# A glutamate among aromatics: nanobody recognition of a fungal LYR protein

A glutamate sits on a helix of the Complex 1 LYR protein domain-containing protein from Agaricomycetes, with tyrosine, phenylalanine, isoleucine and leucine side chains for neighbours. This mixed surface is the target of a nanobody (VHH). All structures here are computed models, and every binding outcome is a prediction drawn from them, not a measurement.

Target sequence: MASQPTRLRVLALYKELHRLGRDYDPSYNFHGKLRRMFEKNKDLTDEAEIEKAIKFGEYIKNETLALYSLRKYRHLRRMYPPNTKPDS

Starting nanobody: QVQLQESGGGLVQPGGSLRLSCAASGSISSINGMGWYRQTPGNQRELVATIYSGDLELYADSLKGRFTISRENAENTVYLQMNSLKPEDTAIYYCKYAQFYSSAPPLEYWGQGTQVTVSS

The two are predicted to dock like this:
Amino acid sequence: MASQPTRLRVLALYKELHRLGRDYDPSYNFHGKLRRMFEKNKDLTDEAEIEKAIKFGEYIKNETLALYSLRKYRHLRRMYPPNTKPDS
Amino acid sequence: QVQLQESGGGLVQPGGSLRLSCAASGSISSINGMGWYRQTPGNQRELVATIYSGDLELYADSLKGRFTISRENAENTVYLQMNSLKPEDTAIYYCKYAQFYSSAPPLEYWGQGTQVTVSS
């Protein structure tokens, strides 16, 4: 059985990834794949294996965040092009 | 240790297609991420597409619909199918393999890069 602090970390990570999945392509089954990944690991009791799985999920989270940051930058460039802003 | 073998780059006309491949060998983990980044001079490497264990895929928004990542079932090989290529896709494309540990940061392995040039 995973320790209480470890269990809280896993729950927090799942909630973060689930929230990020709402902004991903809705035609892609992000939440289904996420759920399967977490369910595959739900019975782990070895703390080292649990920590490895947490680091895997954190890596996915950080890459997803990087994609969303680039999306925002490109959106802002389209809305406010450097040479076409007559009045602001 | 993990070794990455990239292939498939080259020169192509606008509108053309290329298929990149990257094969990983050595101490391969069942929990990993493999994907493609690209870099133009003066810029940081940017994610193109990644596929993770469990078949979760991420793509950069600007490439969606034109590029497809896939993984060979029995091999640790990923492919990037690049369609409708534009001059803006000209870059060095790097394969990345990420492996995870309980007591250390993830270890990233990078290929040497393969040039893709889209020019008439």
């Amino acid at each position: 059985m995973a320790s209480q602090p470890t269990r809280l970390r896993v729950l927090a990570l799942y909630k973060e990834l689930h929230r990020l999945g709402r902004d991903y392509d809705p035609s892609y089954n992000f939440h289904g794949k996420l759920r399967r990944m977490f369910e595959k690991n739900k019975d782990l009791t070895d703390e080292a294996e649990i920590e490895k799985a947490i680091k895997f999920g954190e890596y996915i989270k950080n890459e997803t965040l990087a994609l969303y940051s680039l999306r925002k930058y490109r959106h802002l460039r389209r809305m406010y092009p450097p040479n076409t802003k007559p009045d602001s | 240790q993990v070794q990455l073998q990239e292939s498939g780059g080259g020169l192509v006309q606008p509108g053309g297609s290329l298929r990149l491949s990257c094969a990983a060998s050595g101490s391969i983990s069942s929990i990993n991420g493999m994907g493609w980044y690209r870099q133009t001079p003066g810029n940081q490497r940017e994610l193109v597409a990644t596929i993770y264990s469990g078949d979760l895929e991420l793509y950069a928004d600007s490439l969606k619909g034109r590029f497809t990542i896939s993984r060979e079932n029995a091999e640790n090989t990923v492919y990037l199918q690049m369609n409708s290529l534009k001059p803006e896709d000209t870059a060095i494309y790097y394969c990345k393999y990420a492996q995870f540990y309980s007591s250390a940061p993830p270890l990233e392995y990078w290929g040497q890069g393969t040039q893709v040039t889209v020019s008439s």

Numbering runs sequentially along each chain and follows no antibody scheme. The glutamate is target E63, with target F56 and Y59 on preceding helical turns. Each round changes the template, meaning the best binder so far.

## The three loops against the target

Round 1 combines N32L, Y59L and S102R. Binder N32, in CDR1, grazes target F56; binder Y59, in CDR2, makes a backbone hydrogen bond to target Y24; and S102, in CDR3, meets target A48, E51 and K55. Per the model, the trio probably enhances recognition of the target, and it becomes the template. Both leucines keep their predecessors' contacts, R102 forms a salt bridge with target E49, and binder T50 gains a hydrogen bond to target E63. Arginine plausibly suits this acidic edge, but no single change can take the credit.

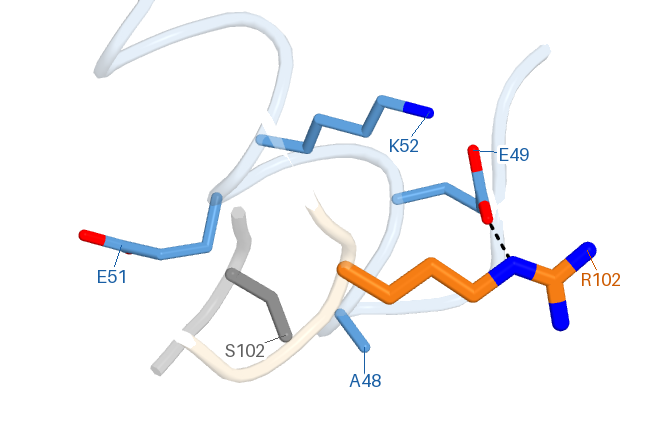
S102R beside target A48, E49, E51 and K52, with the old side chain gray, the new one orange and target residues blue. Throughout, dashed lines are the polar contacts of just the one model drawn; the text goes by what most predictions agree on, which may be fewer bonds.

Round 2 makes G33A in CDR1, where glycine has no lasting contact with the target. With this change, the modelled binder may well bind more avidly, and the alanine is carried forward. Its methyl group rests on target Y59, probably filling a small gap beside the ring.

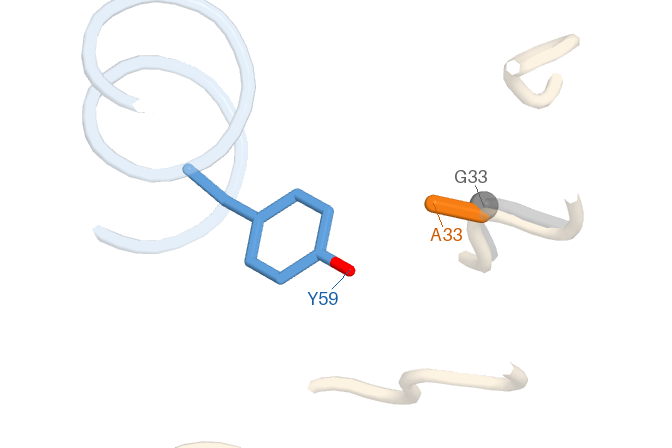
G33A beside target Y59.

Round 3 pairs L58Y with L59V in CDR2. Binder L58 nestles among target Y24, E63, T64 and L67, while the L59 backbone bonds to target Y24. When it comes to this pair, predicted binding gets far worse, and the template stands. No reliable pose emerges. Tyrosine may be too bulky for the leucine's niche, though the valine could also contribute.

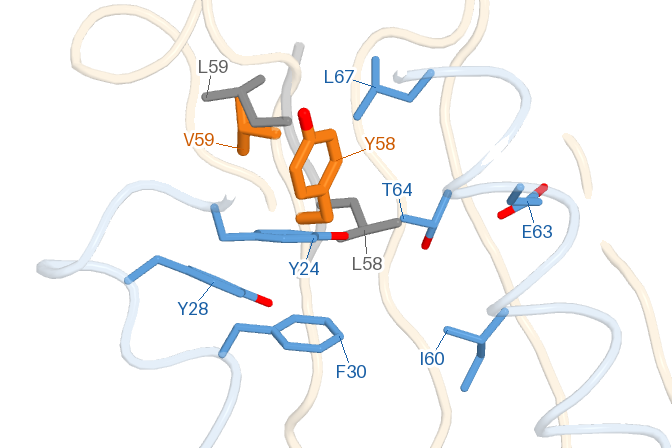
L58Y and L59V with target Y24, E63, T64 and L67.

Round 4 tries A33M, replacing the methyl group that touches target Y59. The mutant shows diminished binding in the model, so alanine stays. Methionine still reaches that tyrosine, but binder L47 and T50 lose their packing against target E63. The longer chain seems to unsettle neighbouring contacts.

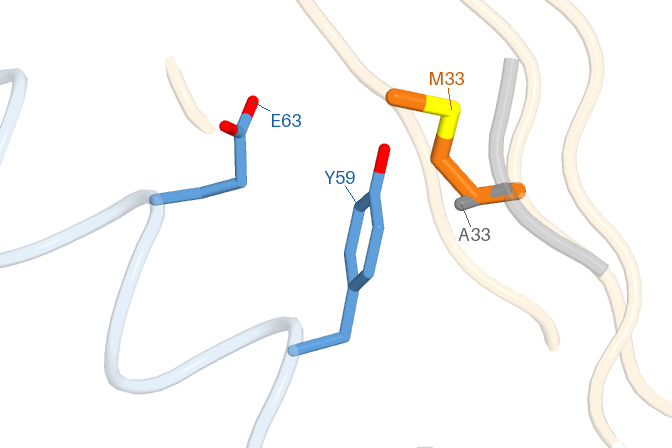
A33M near target Y59 and E63.

Round 5 combines the reversion L32N with L56F in CDR2. Binder L32 only brushes target F56, whereas L56 lies against target Y28, F30, K33, M37 and I60. The pair is a predicted gain for binding and becomes the template. N32 remains marginal, while the binder's new F56 contacts target F30, K33, L34, M37 and I60. A fuller fit in this largely hydrophobic pocket is the likely reason, although the ring is not tested alone.

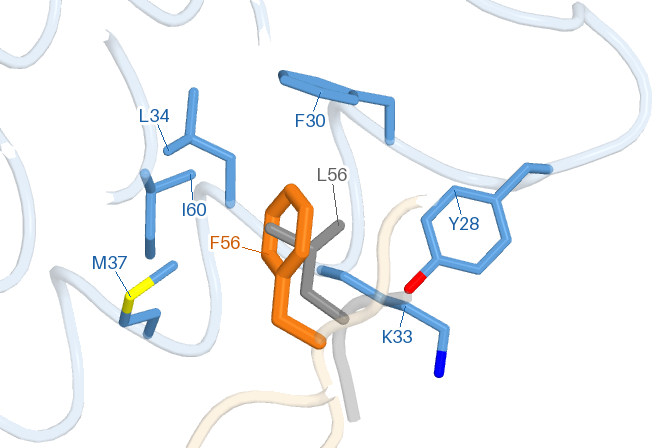
L56F among target Y28, F30, K33, L34, M37 and I60.

## The CDR2 turn and its surroundings

Round 6 brings G54E, E57P and R102S. Binder G54 has no steady partner, E57 meets target Y28 through packing and a backbone hydrogen bond, and R102 now rests on target A48 and E51. Per the model, the set probably impairs recognition severely, and it is dropped. E54 gains a salt bridge to target K40, and P57 and S102 make backbone bonds to target Y24 and K55, but framework E46 loses target L70 and R74. Replacing a glycine and adding a proline may strain the turn and shift the binder.

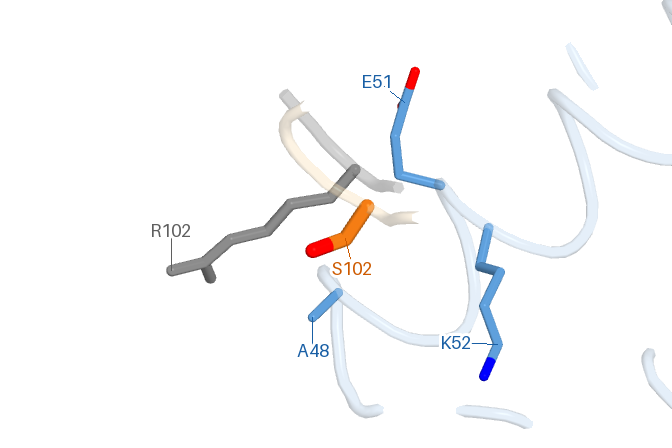
R102S beside target A48, E51 and K52.

Round 7 joins N32W to Y52H. Binder N32 skims target F56, while Y52, in CDR2, lies against target F56, Y59 and I60 and hydrogen-bonds to E63. With these changes, the binder is expected to bind less avidly, and neither is kept. Tryptophan hardly engages. Histidine retains the bond to target E63 but loses target Y59, and binder Y37 loses its own bond to the glutamate. The smaller ring may fill the site less well.

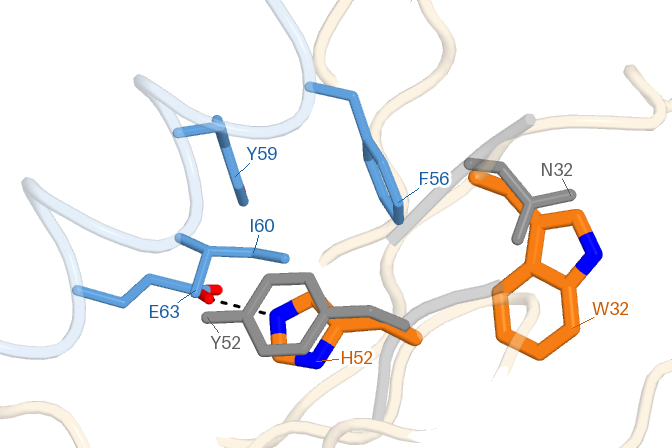
Y52H and N32W with target F56, Y59, I60 and E63.

Round 8 makes D55W and R102Q. Binder D55 holds target K33 by a salt bridge and a backbone hydrogen bond, and R102 touches target A48 and E51. For this pair, computed binding gets much worse, leaving the template unchanged. Q102 keeps the same neighbours, whereas W55 leaves the lysine for target M37, K40 and F56. The added packing may not repay the lost charge pair, though the glutamine's share is unknown.

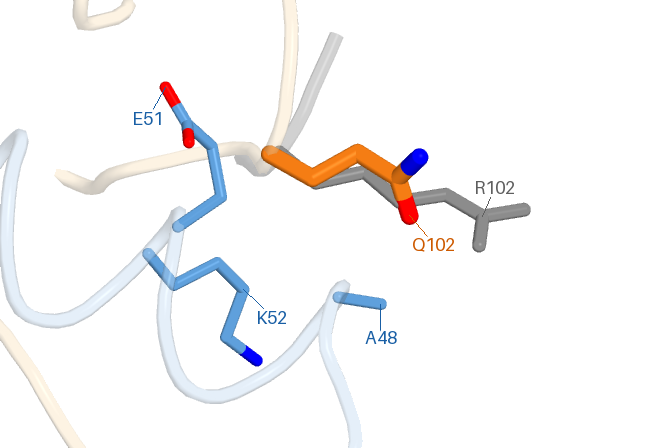
R102Q beside target A48, E51 and K52.

Round 9 tests A33Y with L59T. Binder A33 touches target Y59, and the L59 backbone bonds to target Y24. The mutant's predicted binding is diminished, and it is set aside. T59 keeps the backbone bond. Y33 spreads over target F56, Y59 and E63, while binder T50 loses its hold on that glutamate. As with methionine, a large residue at position 33 appears to displace useful contacts.

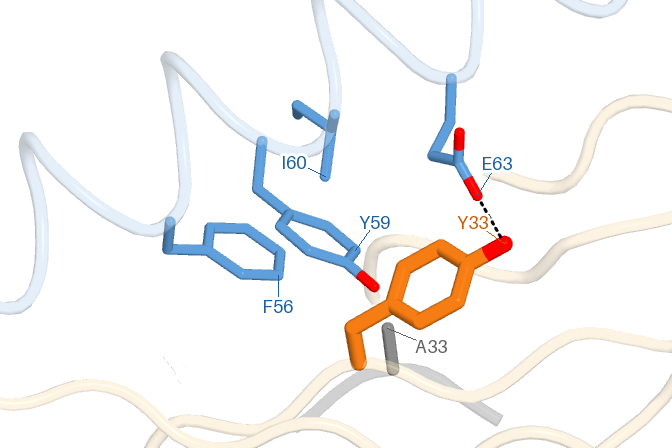
A33Y with target F56, Y59, I60 and E63.

Round 10 combines L59Y with A104G and P105E in CDR3. Binder L59 and A104 make backbone bonds to target Y24 and K55 respectively, and P105 has no stable contact. The combination is a large predicted loss for binding and is not retained. The bond to target Y24 survives, but G104 scarcely reaches target K55, E105 finds no partner, and framework K64 loses target D25 and S27. Greater flexibility in CDR3 is one possible cause.

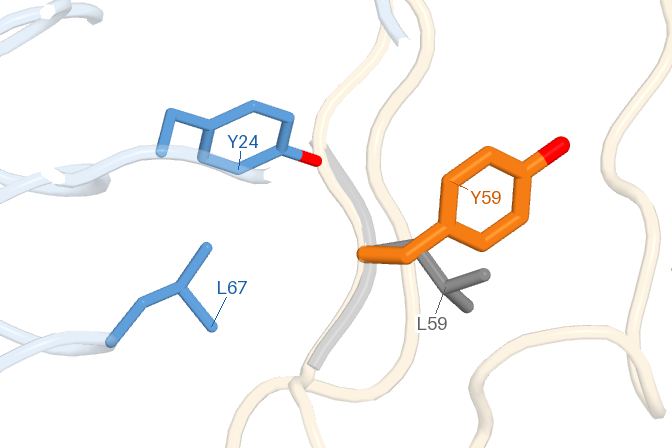
L59Y near target Y24 and L67.

## The helical face from target F56 to E63

Round 11 introduces T50Y, L58W and R102F. Binder T50 touches and hydrogen-bonds to target E63, L58 sits among target Y24, E63, T64 and L67, and R102 meets target A48 and E51. Per the model, these changes probably impair recognition greatly, so the template holds. The complex has no dependable pose from which to read contacts. Crowding near the glutamate would fit both this result and round 3.

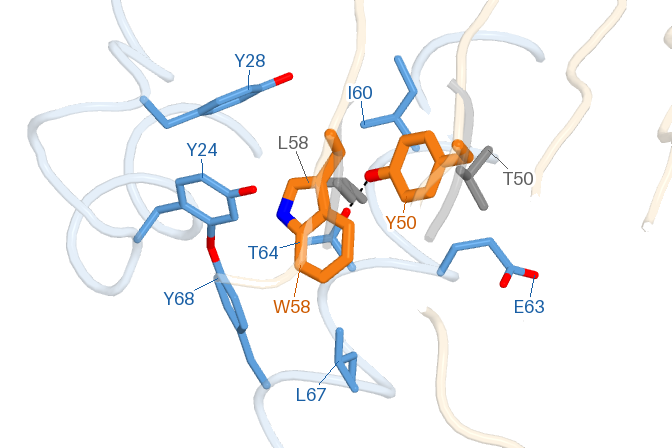
L58W and T50Y with target Y24, I60, E63, T64 and L67.

Round 12 pairs D55T with F100L. Binder D55 forms a salt bridge with target K33, and F100, in CDR3, lies across target K55, F56 and Y59. With both replaced, the modelled binder may well bind far less avidly, and the pair is discarded. Its placement on the target is uncertain. Removing a charge pair and an aromatic contact together may loosen two loops at once.

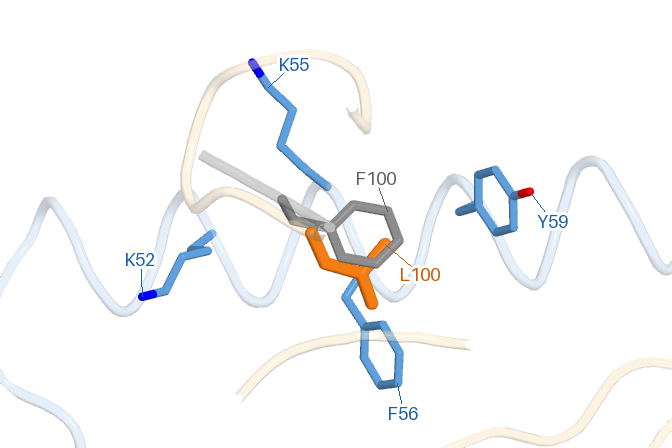
F100L, with the variant laid onto the earlier design's pose, near target K52, K55, F56 and Y59.

Round 13 makes N32W, T50K and Y52E. Binder N32 grazes target F56, T50 and Y52 both hydrogen-bond to target E63, and Y52 also covers the adjacent hydrophobic patch. When it comes to this trio, predicted binding gets far worse, and the template remains. No trustworthy pose results. The new glutamate would remove a ring and put negative charge near target E63, which the lysine may be unable to offset.

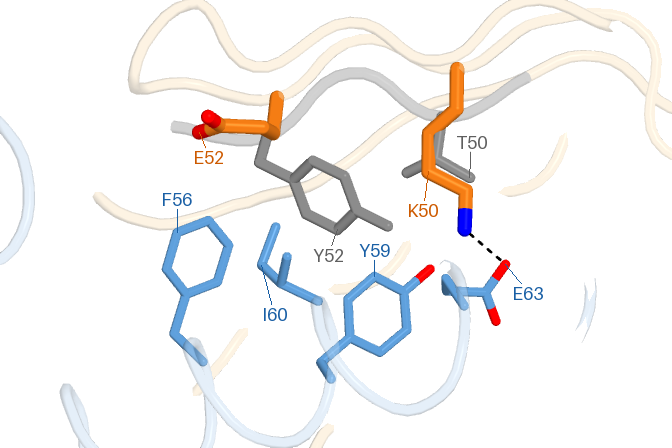
Y52E and T50K with target F56, Y59, I60 and E63.

Round 14 tries I31R at a CDR1 position that leans on target F56. The mutant's computed binding is essentially preserved, and the template keeps isoleucine. Arginine still touches target F56, adds target A53 and hydrogen-bonds to target N41, while binder Y52 slips off target Y59. Its aliphatic stem probably stands in for isoleucine, with the other gains and losses roughly cancelling.

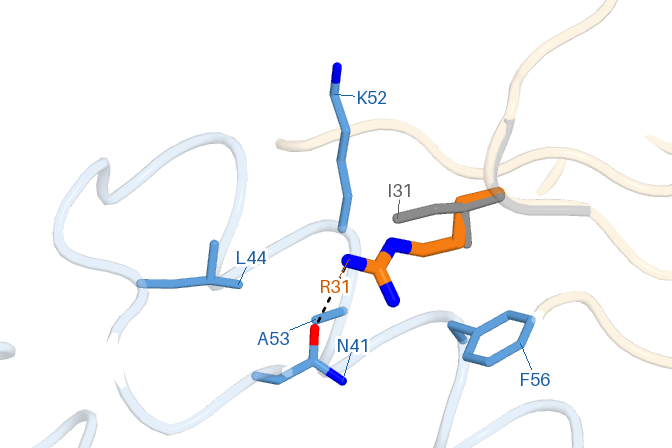
I31R near target N41, A53 and F56.

Round 15 makes F100V alone, replacing the ring that spans target K55, F56 and Y59. F100V is a predicted loss for binding, so phenylalanine stays. Valine touches target K52, K55 and F56 but no longer Y59. A broad ring probably covers this patch better than a short, branched side chain.

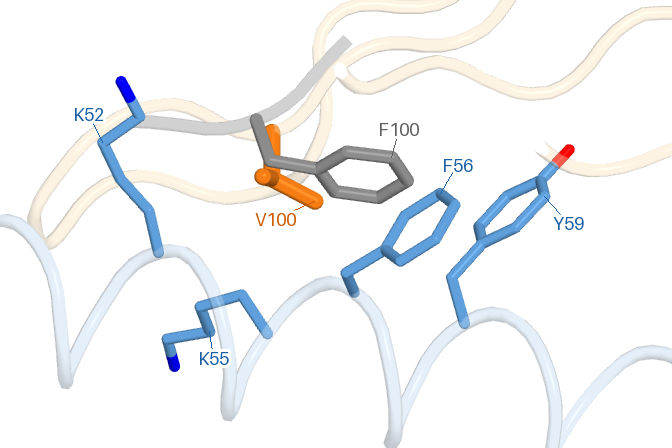
F100V beside target K52, K55, F56 and Y59.

Round 16 combines N32M with T50R. Binder N32 lies at the fringe of target F56, and T50 hydrogen-bonds to target E63. Per the model, the pair probably impairs recognition, and it is not adopted. M32 stays peripheral, while R50 forms a salt bridge with target E63 and a hydrogen bond to target Y59; binder S62 loses its packing against target R74. These contacts do not readily explain the decline, though confining a long, charged side chain may cost more than it earns.

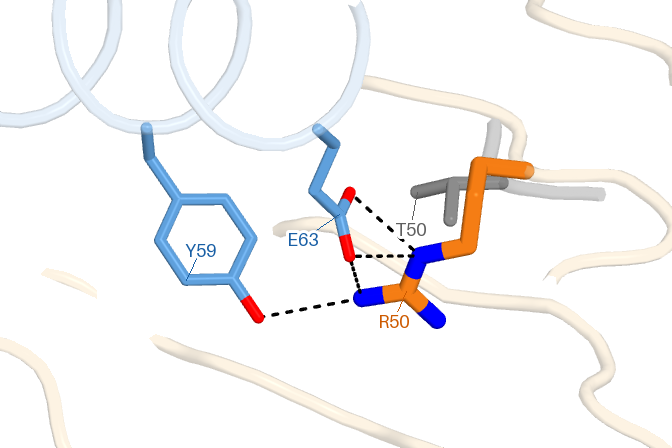
T50R beside target Y59 and E63.

Round 17 makes only Y52M, replacing the tyrosine that touches target F56, Y59 and I60 and bonds to E63. With methionine, the binder is expected to bind much less avidly, and tyrosine is retained. The hydrophobic partners remain, but the hydrogen bond disappears. Binder T50 also loses target E63, and binder F56 loses target M37. The tyrosine therefore seems to supply both a polar anchor and a shape that keeps its neighbours seated.

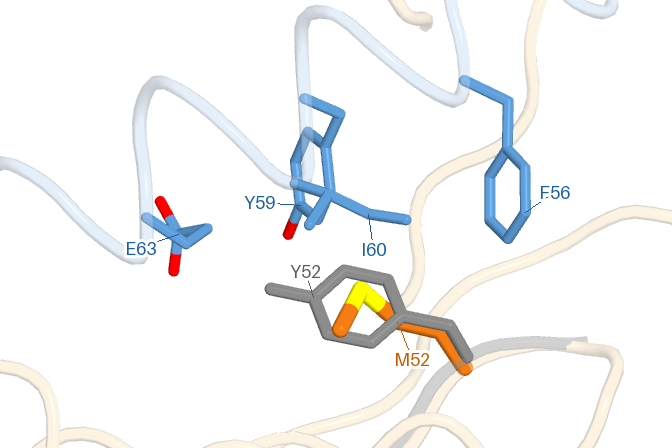
Y52M with target F56, Y59, I60 and E63.

Round 18 pairs I31Y with Y52L. Both original residues touch target F56, and Y52 also reaches target Y59, I60 and E63. For this pair, modelled binding gets far worse, and the template is unchanged. Y31 adds contacts with target N41, K52 and A53, but L52 keeps only target F56 and I60. Leucine, like methionine, offers the glutamate no side-chain hydrogen bond, which may explain why the histidine variant suffers less.

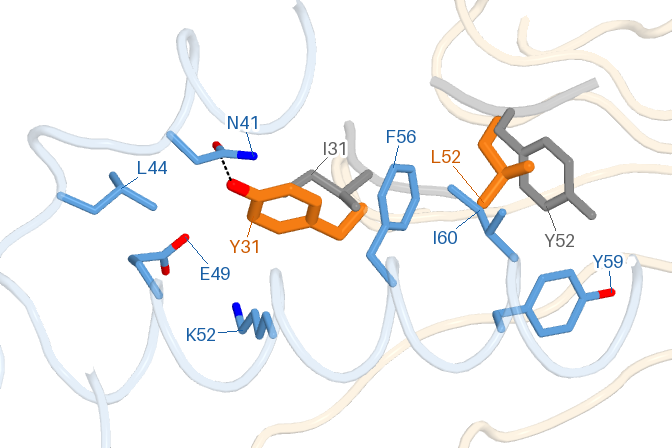
Y52L and I31Y with target N41, K52, F56, Y59 and I60.

Round 19 joins N32Y to F100L. Binder N32 brushes target F56, and F100 covers target K55, F56 and Y59. The mutant's predicted binding is sharply diminished, and neither change is kept. Y32 hardly engages, L100 loses target K55, and binder Y52 and F56 lose target Y59 and M37 respectively. The result fits a preference for phenylalanine at position 100, though Y32 may share responsibility.

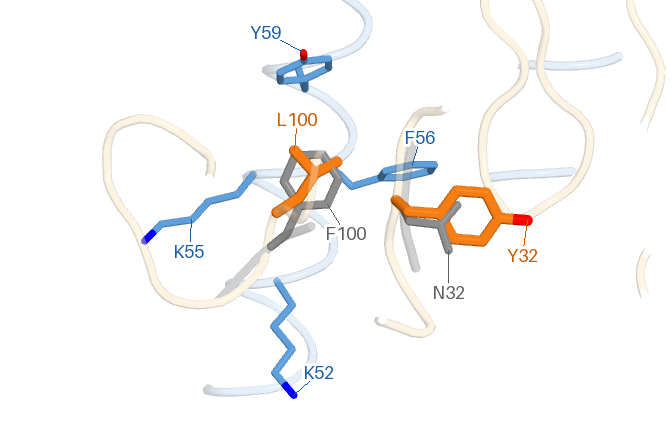
F100L and N32Y with target K52, K55, F56 and Y59.

## The interface as a whole

The best design is the template from round 5, which differs from the start by G33A, L56F, Y59L and S102R. It is predicted to bind far better than the starting nanobody, and its interface is modelled with confidence.

Final nanobody: QVQLQESGGGLVQPGGSLRLSCAASGSISSINAMGWYRQTPGNQRELVATIYSGDFELLADSLKGRFTISRENAENTVYLQMNSLKPEDTAIYYCKYAQFYRSAPPLEYWGQGTQVTVSS

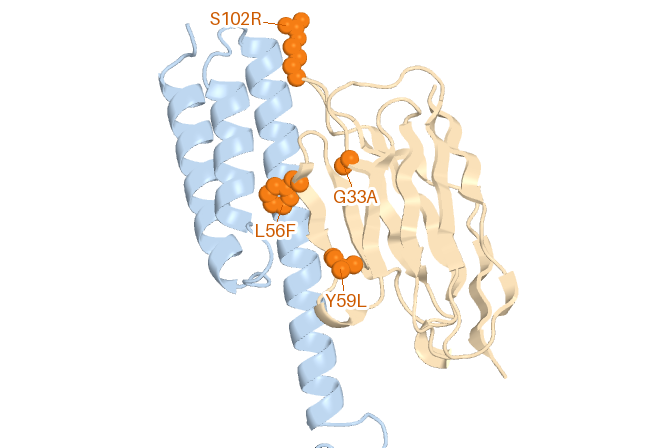
The whole final complex, with the target pale blue, the binder pale orange and side chains that differ from the start as orange spheres.

The predictions favor a binder that meets target E63 with neutral hydroxyl groups, from Y37, T50 and Y52, and covers the surrounding hydrophobic surface closely. Single changes give the clearest support to binder tyrosine at 52, phenylalanine at 100 and a small alanine at 33. Combined changes suggest phenylalanine at 56 for the pocket around target M37, leucine at 58, and aspartate at 55 opposite target K33. Binder L59 and R102 belong to the favored design without individual evidence, while position 31 accepts either isoleucine or arginine.

The models disfavor bulky replacements at binder positions 33, 50 and 58, aliphatic substitutes for the rings at 52 and 100, and combinations that add or remove glycine and proline in CDR2 or CDR3. On this surface, they favor side chains that fill the available space while leaving the hydrogen bonds to target E63 in place.